Researcher: The target is a protein N-acetyltransferase of the RimJ/RimL family, from Laceyella.

Target sequence: MHIRPVKHTDADMLFTFFEQLDRETNFLLFEPGERNPSRQRQEIRLQQILESNSERMWVVTDEQRISGYLGLRRGNVHRNRHAAIIAMGLLQSCCGQGWGAKLLQHAESWARGHQIHRLGLTVMTHNERALRLYQKQGFVIEGLQKDSLLVNGTYVDEYLMAKILT

Starting binder sequence: MSEKERLEIAIRRVWRRIQEKYRAGKLTEGRFELAKRFFEDMLQGKGDVRDLYEGLKEILKLN

Predicted starting complex, target first:
Amino acid sequence: MHIRPVKHTDADMLFTFFEQLDRETNFLLFEPGERNPSRQRQEIRLQQILESNSERMWVVTDEQRISGYLGLRRGNVHRNRHAAIIAMGLLQSCCGQGWGAKLLQHAESWARGHQIHRLGLTVMTHNERALRLYQKQGFVIEGLQKDSLLVNGTYVDEYLMAKILT
Amino acid sequence: MSEKERLEIAIRRVWRRIQEKYRAGKLTEGRFELAKRFFEDMLQGKGDVRDLYEGLKEILKLN
Repeated sequence: MHIRPVKHTDADMLFTFFEQLDRETNFLLFEPGERNPSRQRQEIRLQQILESNSERMWVVTDEQRISGYLGLRRGNVHRNRHAAIIAMGLLQSCCGQGWGAKLLQHAESWARGHQIHRLGLTVMTHNERALRLYQKQGFVIEGLQKDSLLVNGTYVDEYLMAKILT
Repeated sequence: MSEKERLEIAIRRVWRRIQEKYRAGKLTEGRFELAKRFFEDMLQGKGDVRDLYEGLKEILKLN
């Protein structure tokens, strides 16, 4: 497998990937079926990303399947264009093989080359694997959002994390 | 008239509006080609007609 930017022809693989990702875990924002209620919605979202000046997406793929992603959205005004937020996810079959670190390193390298000074993210406080990964990659906790999500009838806290790029 | 037939009529109306928006230079080439494929899928009986209709409405709303 390898990391590359998302491309126009990825719509079907992305739809399948996100459906599987959202079924595998409760640690991401979306319940199953909520992210993309149809393949058409996934295709439109992909087109928006590809045309965007402020969004980027990379995938982990063997060109037959997508097994991981990282999305980046940079600020769209002068005062916040130096900052971006990221979200990432890996299928369970792809976890524990260093792909999370590789995605983050790829996004950081791209960010440094594009005048981005700050990367931010949120992570559920119970997501120990993701927290360890982010801390190893130099992200630090900046705050706690109490009860920011309702997951299977239970309120869940999130950490706000960031990495300052020099 | 069936729900499918009603949706197909609605799709033709939305498609006409998308073509007008594209001719006016208010829709990107990539978004127009995506809408065209959704419309062609409807003509060929491919995909869920409700999903195609909702997709075309979404594209019409994009800048």

Modeller: All structures and binding effects discussed here are computed predictions, not measurements.

Researcher: What does the substitution G55A do, in the binder's third helix?

Modeller: It is expected to enhance affinity. The binder's Gly55 only grazes the target's Ile44, whereas alanine rests its methyl group against the target's Gln40. That methyl probably fills a small gap, and alanine also favors a helix more than glycine does. This mutant becomes the template, the best design so far, on which further substitutions are made and judged.

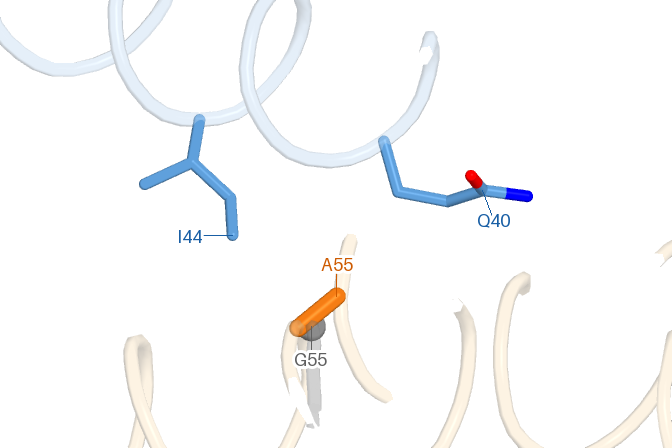
G55A with the target's Gln40 and Ile44, showing the old side chain in gray, the new one in orange and target residues in blue. Each close-up shows one of several predicted models, with close polar atoms joined by dashes; the discussion ignores those that don't recur across predictions.

Researcher: How about R37V, in the binder's second helix?

Modeller: That mutant is expected to be a much weaker binder. The binder's Arg37 forms a salt bridge with the target's Glu43, while valine keeps no lasting contact with the target. Short and uncharged, it has neither the reach nor the chemistry to pair with a carboxylate, which likely explains the loss. The template keeps its arginine.

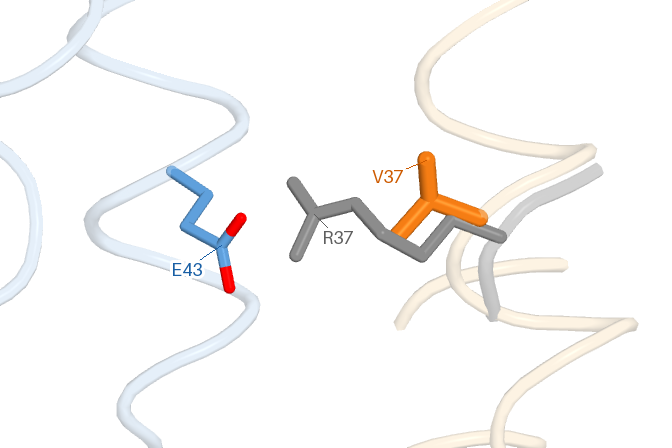
R37V beside the target's Glu43.

Researcher: And F38E, one residue along?

Modeller: It is far less likely to bind, by the model. The binder's Phe38 lies against three target residues, Gln40, Glu43 and Ile44, and with glutamate there the binder cannot be placed reliably. My inference is that the aromatic ring supplies a broad nonpolar surface, and that replacing it with a negative charge near the target's Glu43 compounds the loss. Phe38 stays.

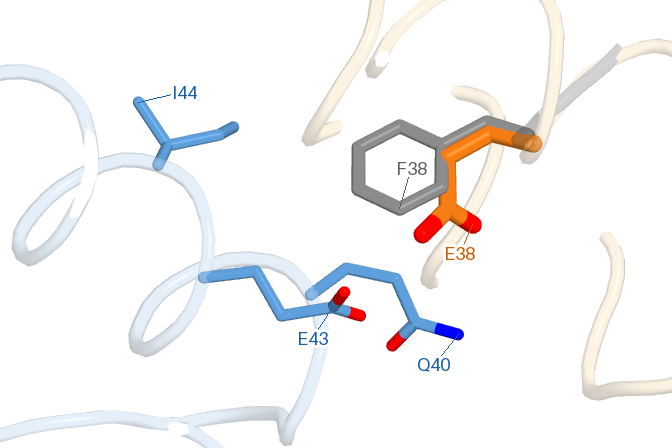
F38E laid onto the template's pose, with the target's Gln40, Glu43 and Ile44.

Researcher: What happens with G30H, early in the second helix?

Modeller: It is expected to reduce affinity sharply. The binder's Gly30 just brushes the target's Gln47 and Glu51, while histidine presses against the target's His8 and Gln47. So added contact need not help. Having no side chain may let the binder's helix approach closely here, and an imidazole ring may hold it off. The glycine is retained.

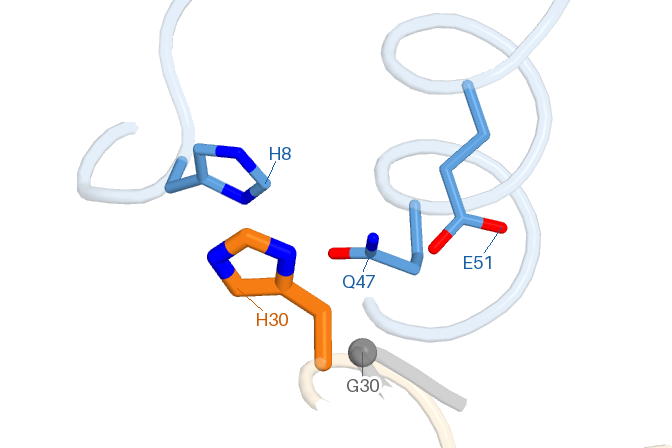
G30H with the target's His8, Gln47 and Glu51.

Researcher: What about L34F, in the same helix?

Modeller: A much weaker binder is expected. In the template, the binder's Leu34 nestles against the target's Glu43 and Ile44, but the mutant has no dependable predicted binding mode. Both side chains are hydrophobic, so the difficulty is probably shape: a wide, rigid ring may not fit where the branched leucine does. Leu34 remains.

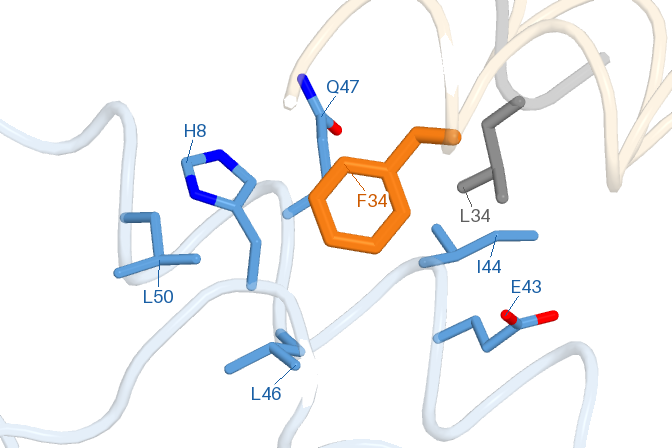
L34F among the target's His8, Glu43, Ile44, Leu46, Gln47 and Leu50.

Researcher: How does E58R fare, in the third helix?

Modeller: It is less likely to bind, by the model. The binder's Glu58 leans on the target's Ile44. Arginine keeps that contact and adds one with the target's Arg41, but this brings two positive charges close together. Their repulsion plausibly outweighs the extra packing, so the template keeps Glu58.

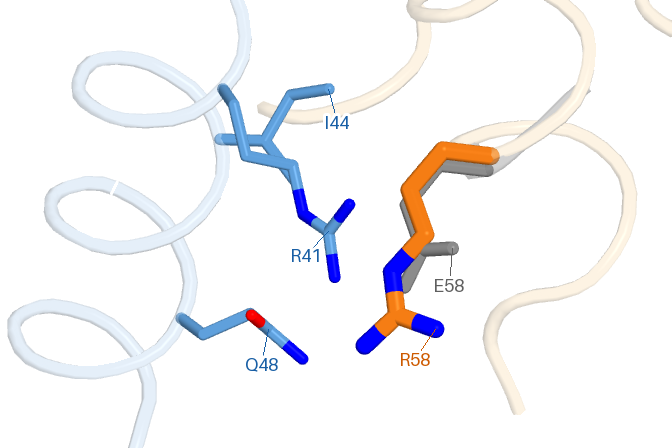
E58R with the target's Arg41, Ile44 and Gln48.

Researcher: And the charge reversal R37E?

Modeller: This is expected to reduce affinity greatly. The salt bridge from the binder's Arg37 to the target's Glu43 is no longer possible, and no trustworthy arrangement of the complex emerges. In the template's orientation, one carboxylate would face another, probably turning attraction into repulsion. The substitution is not carried forward.

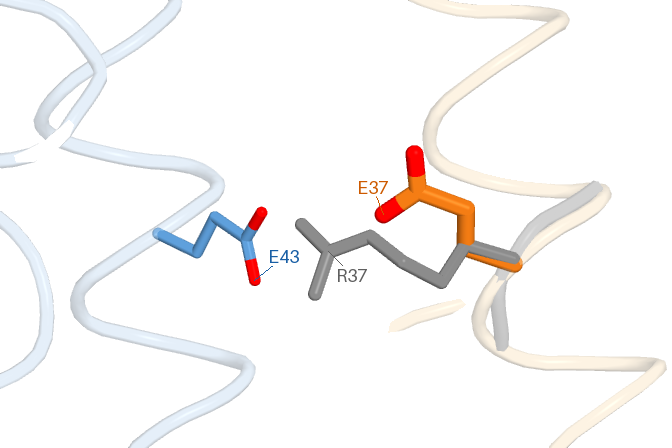
R37E beside the target's Glu43.

Researcher: What does R37Q give at that position?

Modeller: The mutant is expected to be a weaker binder, though the drop is smaller than with valine or glutamate. Glutamine makes no consistent target contact in place of the bridge to the target's Glu43. Being polar and fairly long, it may suit this site better than valine, yet it lacks a positive charge. Arginine stays.

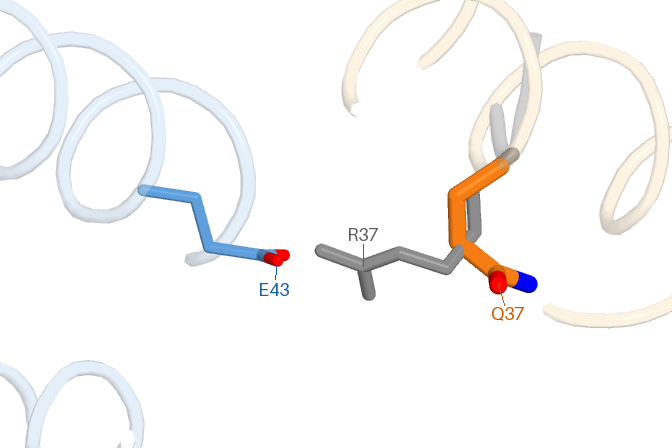
R37Q beside the target's Glu43.

Researcher: What is the effect of D51Y, in the binder's third helix?

Modeller: It is expected to reduce affinity. The binder's Asp51 sits against Ser38, in a loop of the target, and tyrosine touches the same residue, so the larger ring gains no new partner. The contacts do not explain the decline. The template holds on to Asp51.

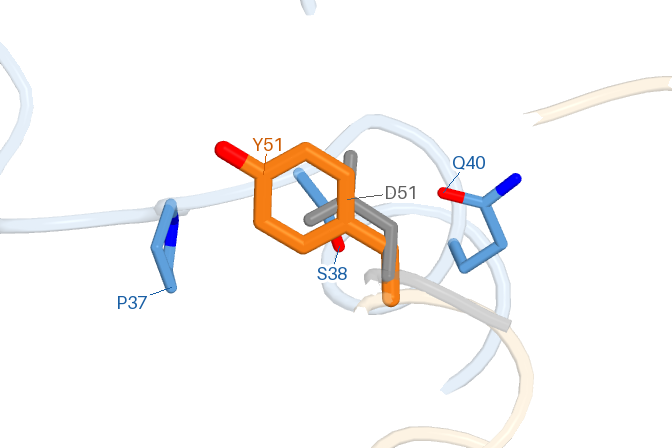
D51Y with the target's Pro37, Ser38 and Gln40.

Researcher: How does R37K compare with the template?

Modeller: It is about as likely to bind, by the model. Lysine forms a salt bridge with the target's Glu43, just as the binder's Arg37 does. This suggests that what matters is a positive charge on a long, flexible side chain, more than arginine's particular guanidinium group. With nothing gained, the template is unchanged.

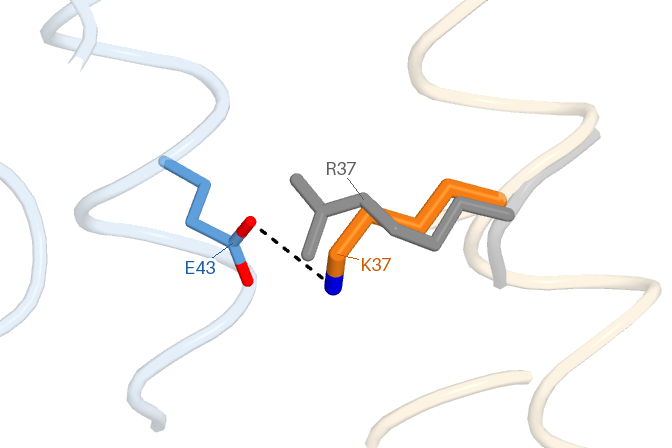
R37K beside the target's Glu43.

Researcher: And L52K, in the third helix?

Modeller: That is expected to be a far weaker binder. The binder's Leu52 fits against the target's Gln40, whereas lysine hardly reaches it. Even a polar residue like glutamine offers methylene groups for a nonpolar partner to cover. Lysine's charged tip prefers water, which may draw it away, and it may also support the binder's fold less well. Leu52 is kept.

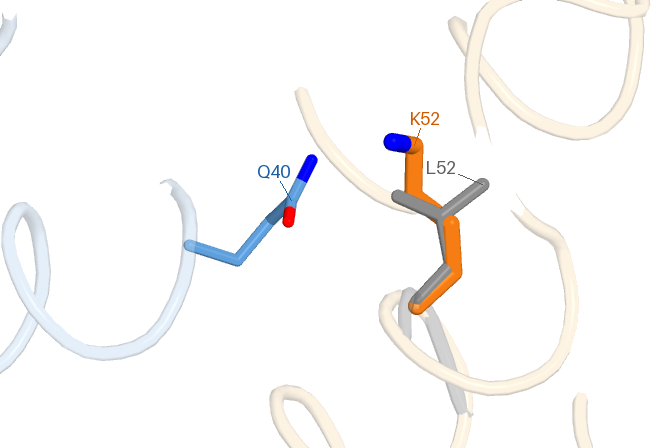
L52K beside the target's Gln40.

Researcher: Returning to binder position 55, what does A55R do?

Modeller: It makes the design much less likely to bind, by the model. The binder's Ala55 tucks against the target's Gln40, while with arginine the binder's placement is uncertain. A long, charged side chain probably cannot fit the space a methyl occupies, though this mutant alone cannot separate size from charge. Alanine stays.

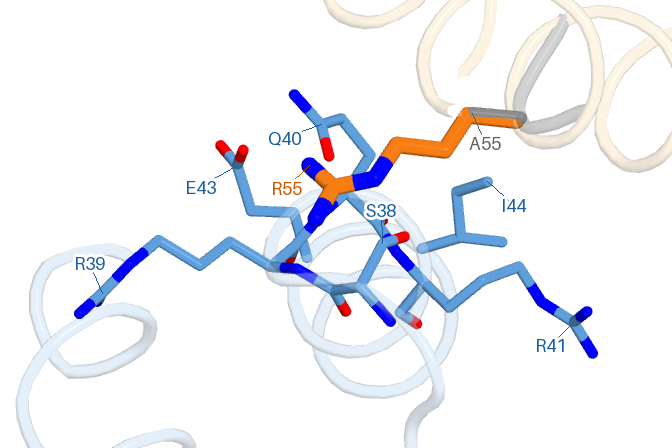
A55R laid onto the template's pose, with the target's Ser38, Arg39, Gln40, Arg41, Glu43 and Ile44.

Researcher: What about an uncharged residue there, with A55L?

Modeller: A large reduction in affinity is expected. Alanine's contact with the target's Gln40 gives way to a complex that cannot be predicted with confidence. Leucine is nonpolar and comfortable in helices, so its bulk is the likeliest problem. The template still carries Ala55.

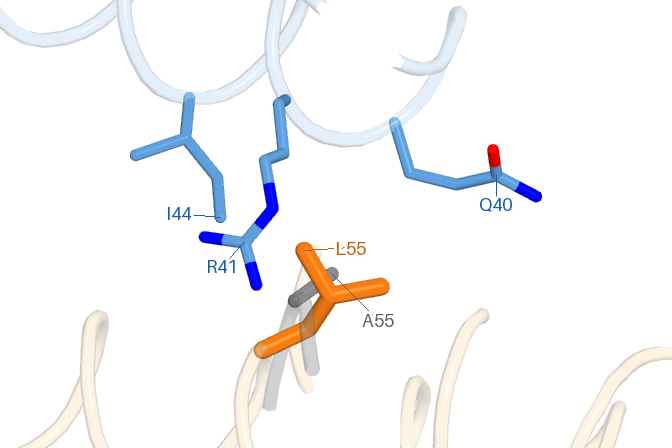
A55L with the target's Gln40, Arg41 and Ile44.

Researcher: And its isomer, with A55I?

Modeller: This too is expected to be a much weaker binder, again without a reliable position on the target. Isoleucine branches right beside the backbone, putting extra atoms where the binder's alanine meets the target's Gln40. Rearranging the bulk apparently does not make it fit, and the substitution is dropped.

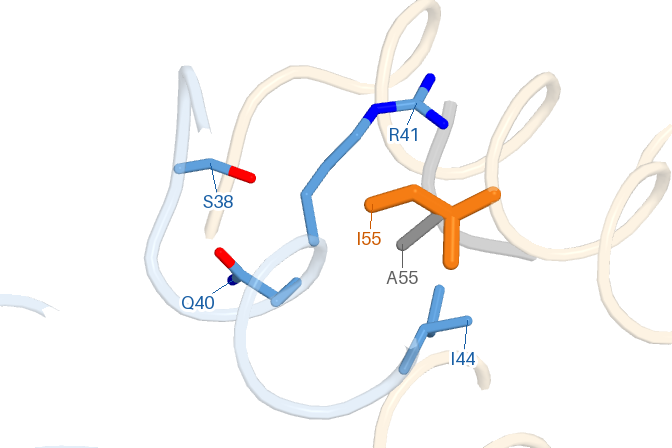
A55I with the target's Ser38, Gln40, Arg41 and Ile44.

Researcher: How does the polar substitution A55N turn out?

Modeller: It is far less likely to bind, by the model. An amide could in principle hydrogen bond with the target's Gln40, which alanine simply touches, but no convincing complex is predicted. Charged, nonpolar and polar replacements all fare badly at this binder position, and all are larger than alanine. I infer that there is room for a methyl and little more, so Ala55 remains.

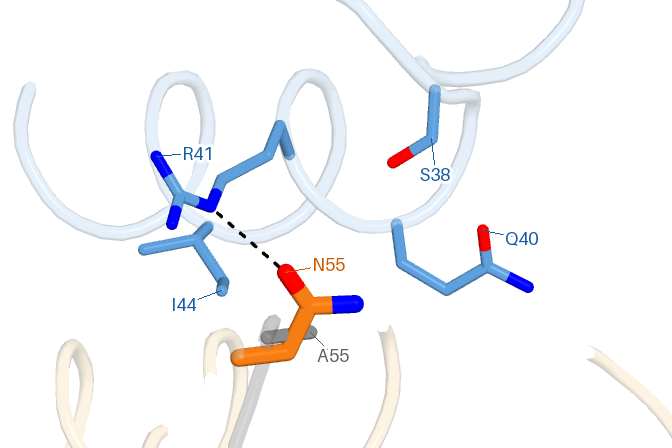
A55N with the target's Ser38, Gln40, Arg41 and Ile44.

Researcher: What comes of R37F, back in the second helix?

Modeller: It is expected to reduce affinity steeply. The binder loses Arg37's ion pair with the target's Glu43, and its docking becomes uncertain. Phenylalanine is large but offers the carboxylate no complementary charge, so size seems no replacement for that pairing. Arg37 is retained.

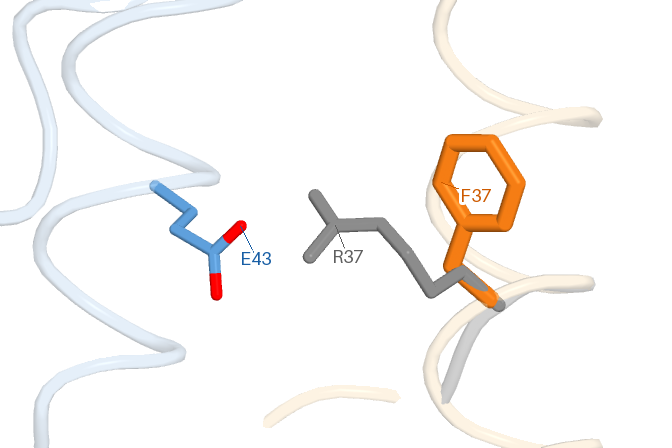
R37F laid onto the template's pose, with the target's Glu43.

Researcher: And R31M, in the same helix?

Modeller: This mutant is expected to be a much stronger binder. The binder's Arg31 lies along the target's Glu51 and forms a salt bridge with it, while methionine settles against the target's Gln47 instead. Elsewhere, the binder's Leu62 loses contact with the target's Gln48. The contacts alone do not account for so large a gain. Possibly the flexible, nonpolar methionine seats the helix better and costs less to remove from water than arginine. This becomes the template, carrying G55A/R31M.

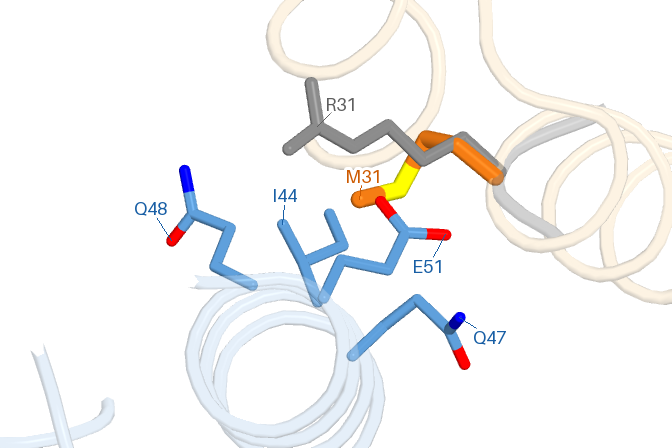
R31M with the target's Ile44, Gln47, Gln48 and Glu51.

Researcher: What does R37K do on this template?

Modeller: It is expected to leave affinity essentially unchanged. The binder's lysine again takes over arginine's salt bridge to the target's Glu43. The two basic residues thus look interchangeable whether binder position 31 holds arginine or methionine. The template stays as it is.

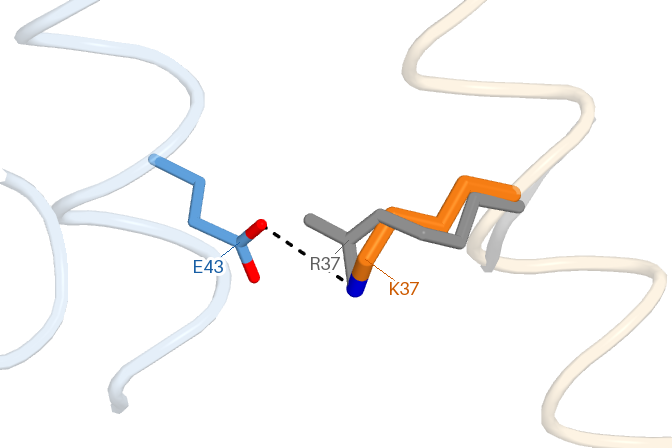
R37K on the Met31 template, beside the target's Glu43.

Researcher: And what about L34Y?

Modeller: It is much less likely to bind, by the model. The binder's Leu34 contacts the target's Glu43 and Ile44, whereas tyrosine contacts Glu43 and Gln47 and hydrogen bonds to the target's His8. The binder's Met31 now reaches the target's Ile44, but its Phe38 loses touch with the target's Glu43. As with phenylalanine, the ring probably fits poorly, here shifting neighboring contacts at a cost the hydrogen bond does not repay. Leucine is kept.

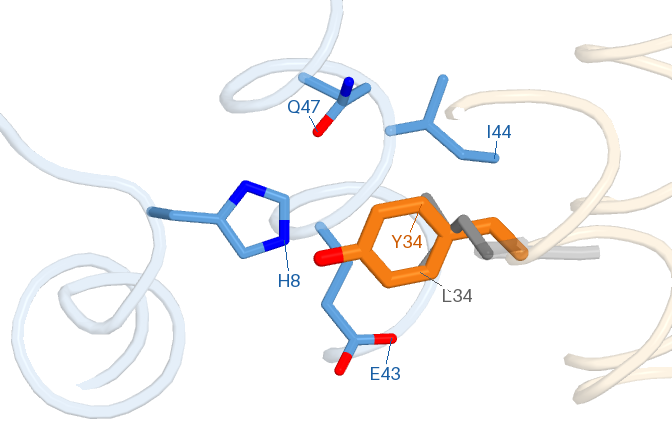
L34Y with the target's His8, Glu43, Ile44 and Gln47.

Researcher: Which design comes out best overall?

Modeller: The G55A/R31M mutant, which is expected to be a much stronger binder than the starting design and has a confidently predicted interface.

Final binder sequence: MSEKERLEIAIRRVWRRIQEKYRAGKLTEGMFELAKRFFEDMLQGKGDVRDLYEALKEILKLN

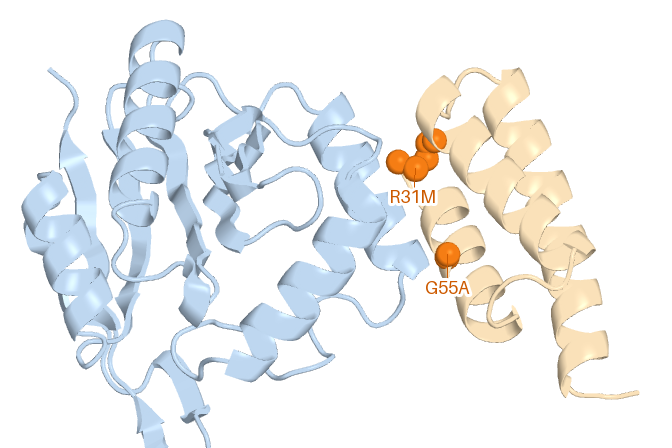
The whole final complex, with the target in pale blue, the binder in pale orange and the side chains that differ from the start as orange spheres.

Researcher: So what does this target want from a binder?

Modeller: The predictions favor close, mostly nonpolar packing along the target helix running through Gln40 to Glu51. The binder's Leu34 and Phe38 cover the target's Glu43 and Ile44, and Phe38, Leu52 and Ala55 gather around the target's Gln40. Methionine is preferred to arginine at binder position 31, where it meets the target's Gln47.

Around that core, binder position 37 calls for arginine or lysine to pair with the target's Glu43. Glutamate is preferred to arginine at binder position 58, and in the final design it forms a salt bridge with the target's Arg41. Aspartate is favored over tyrosine at binder position 51, beside the target's Ser38. The binder's Thr28 hydrogen bonds to the target's Glu51 and its Ile59 touches the target's Ile44, though neither is varied here.

On the binder, the predictions argue against side chains larger than alanine at 55, histidine in place of Gly30, aromatic rings at 34, glutamate at 38, lysine at 52 and any loss of positive charge at 37. They favor side chains sized to the available space over ones that merely add contacts.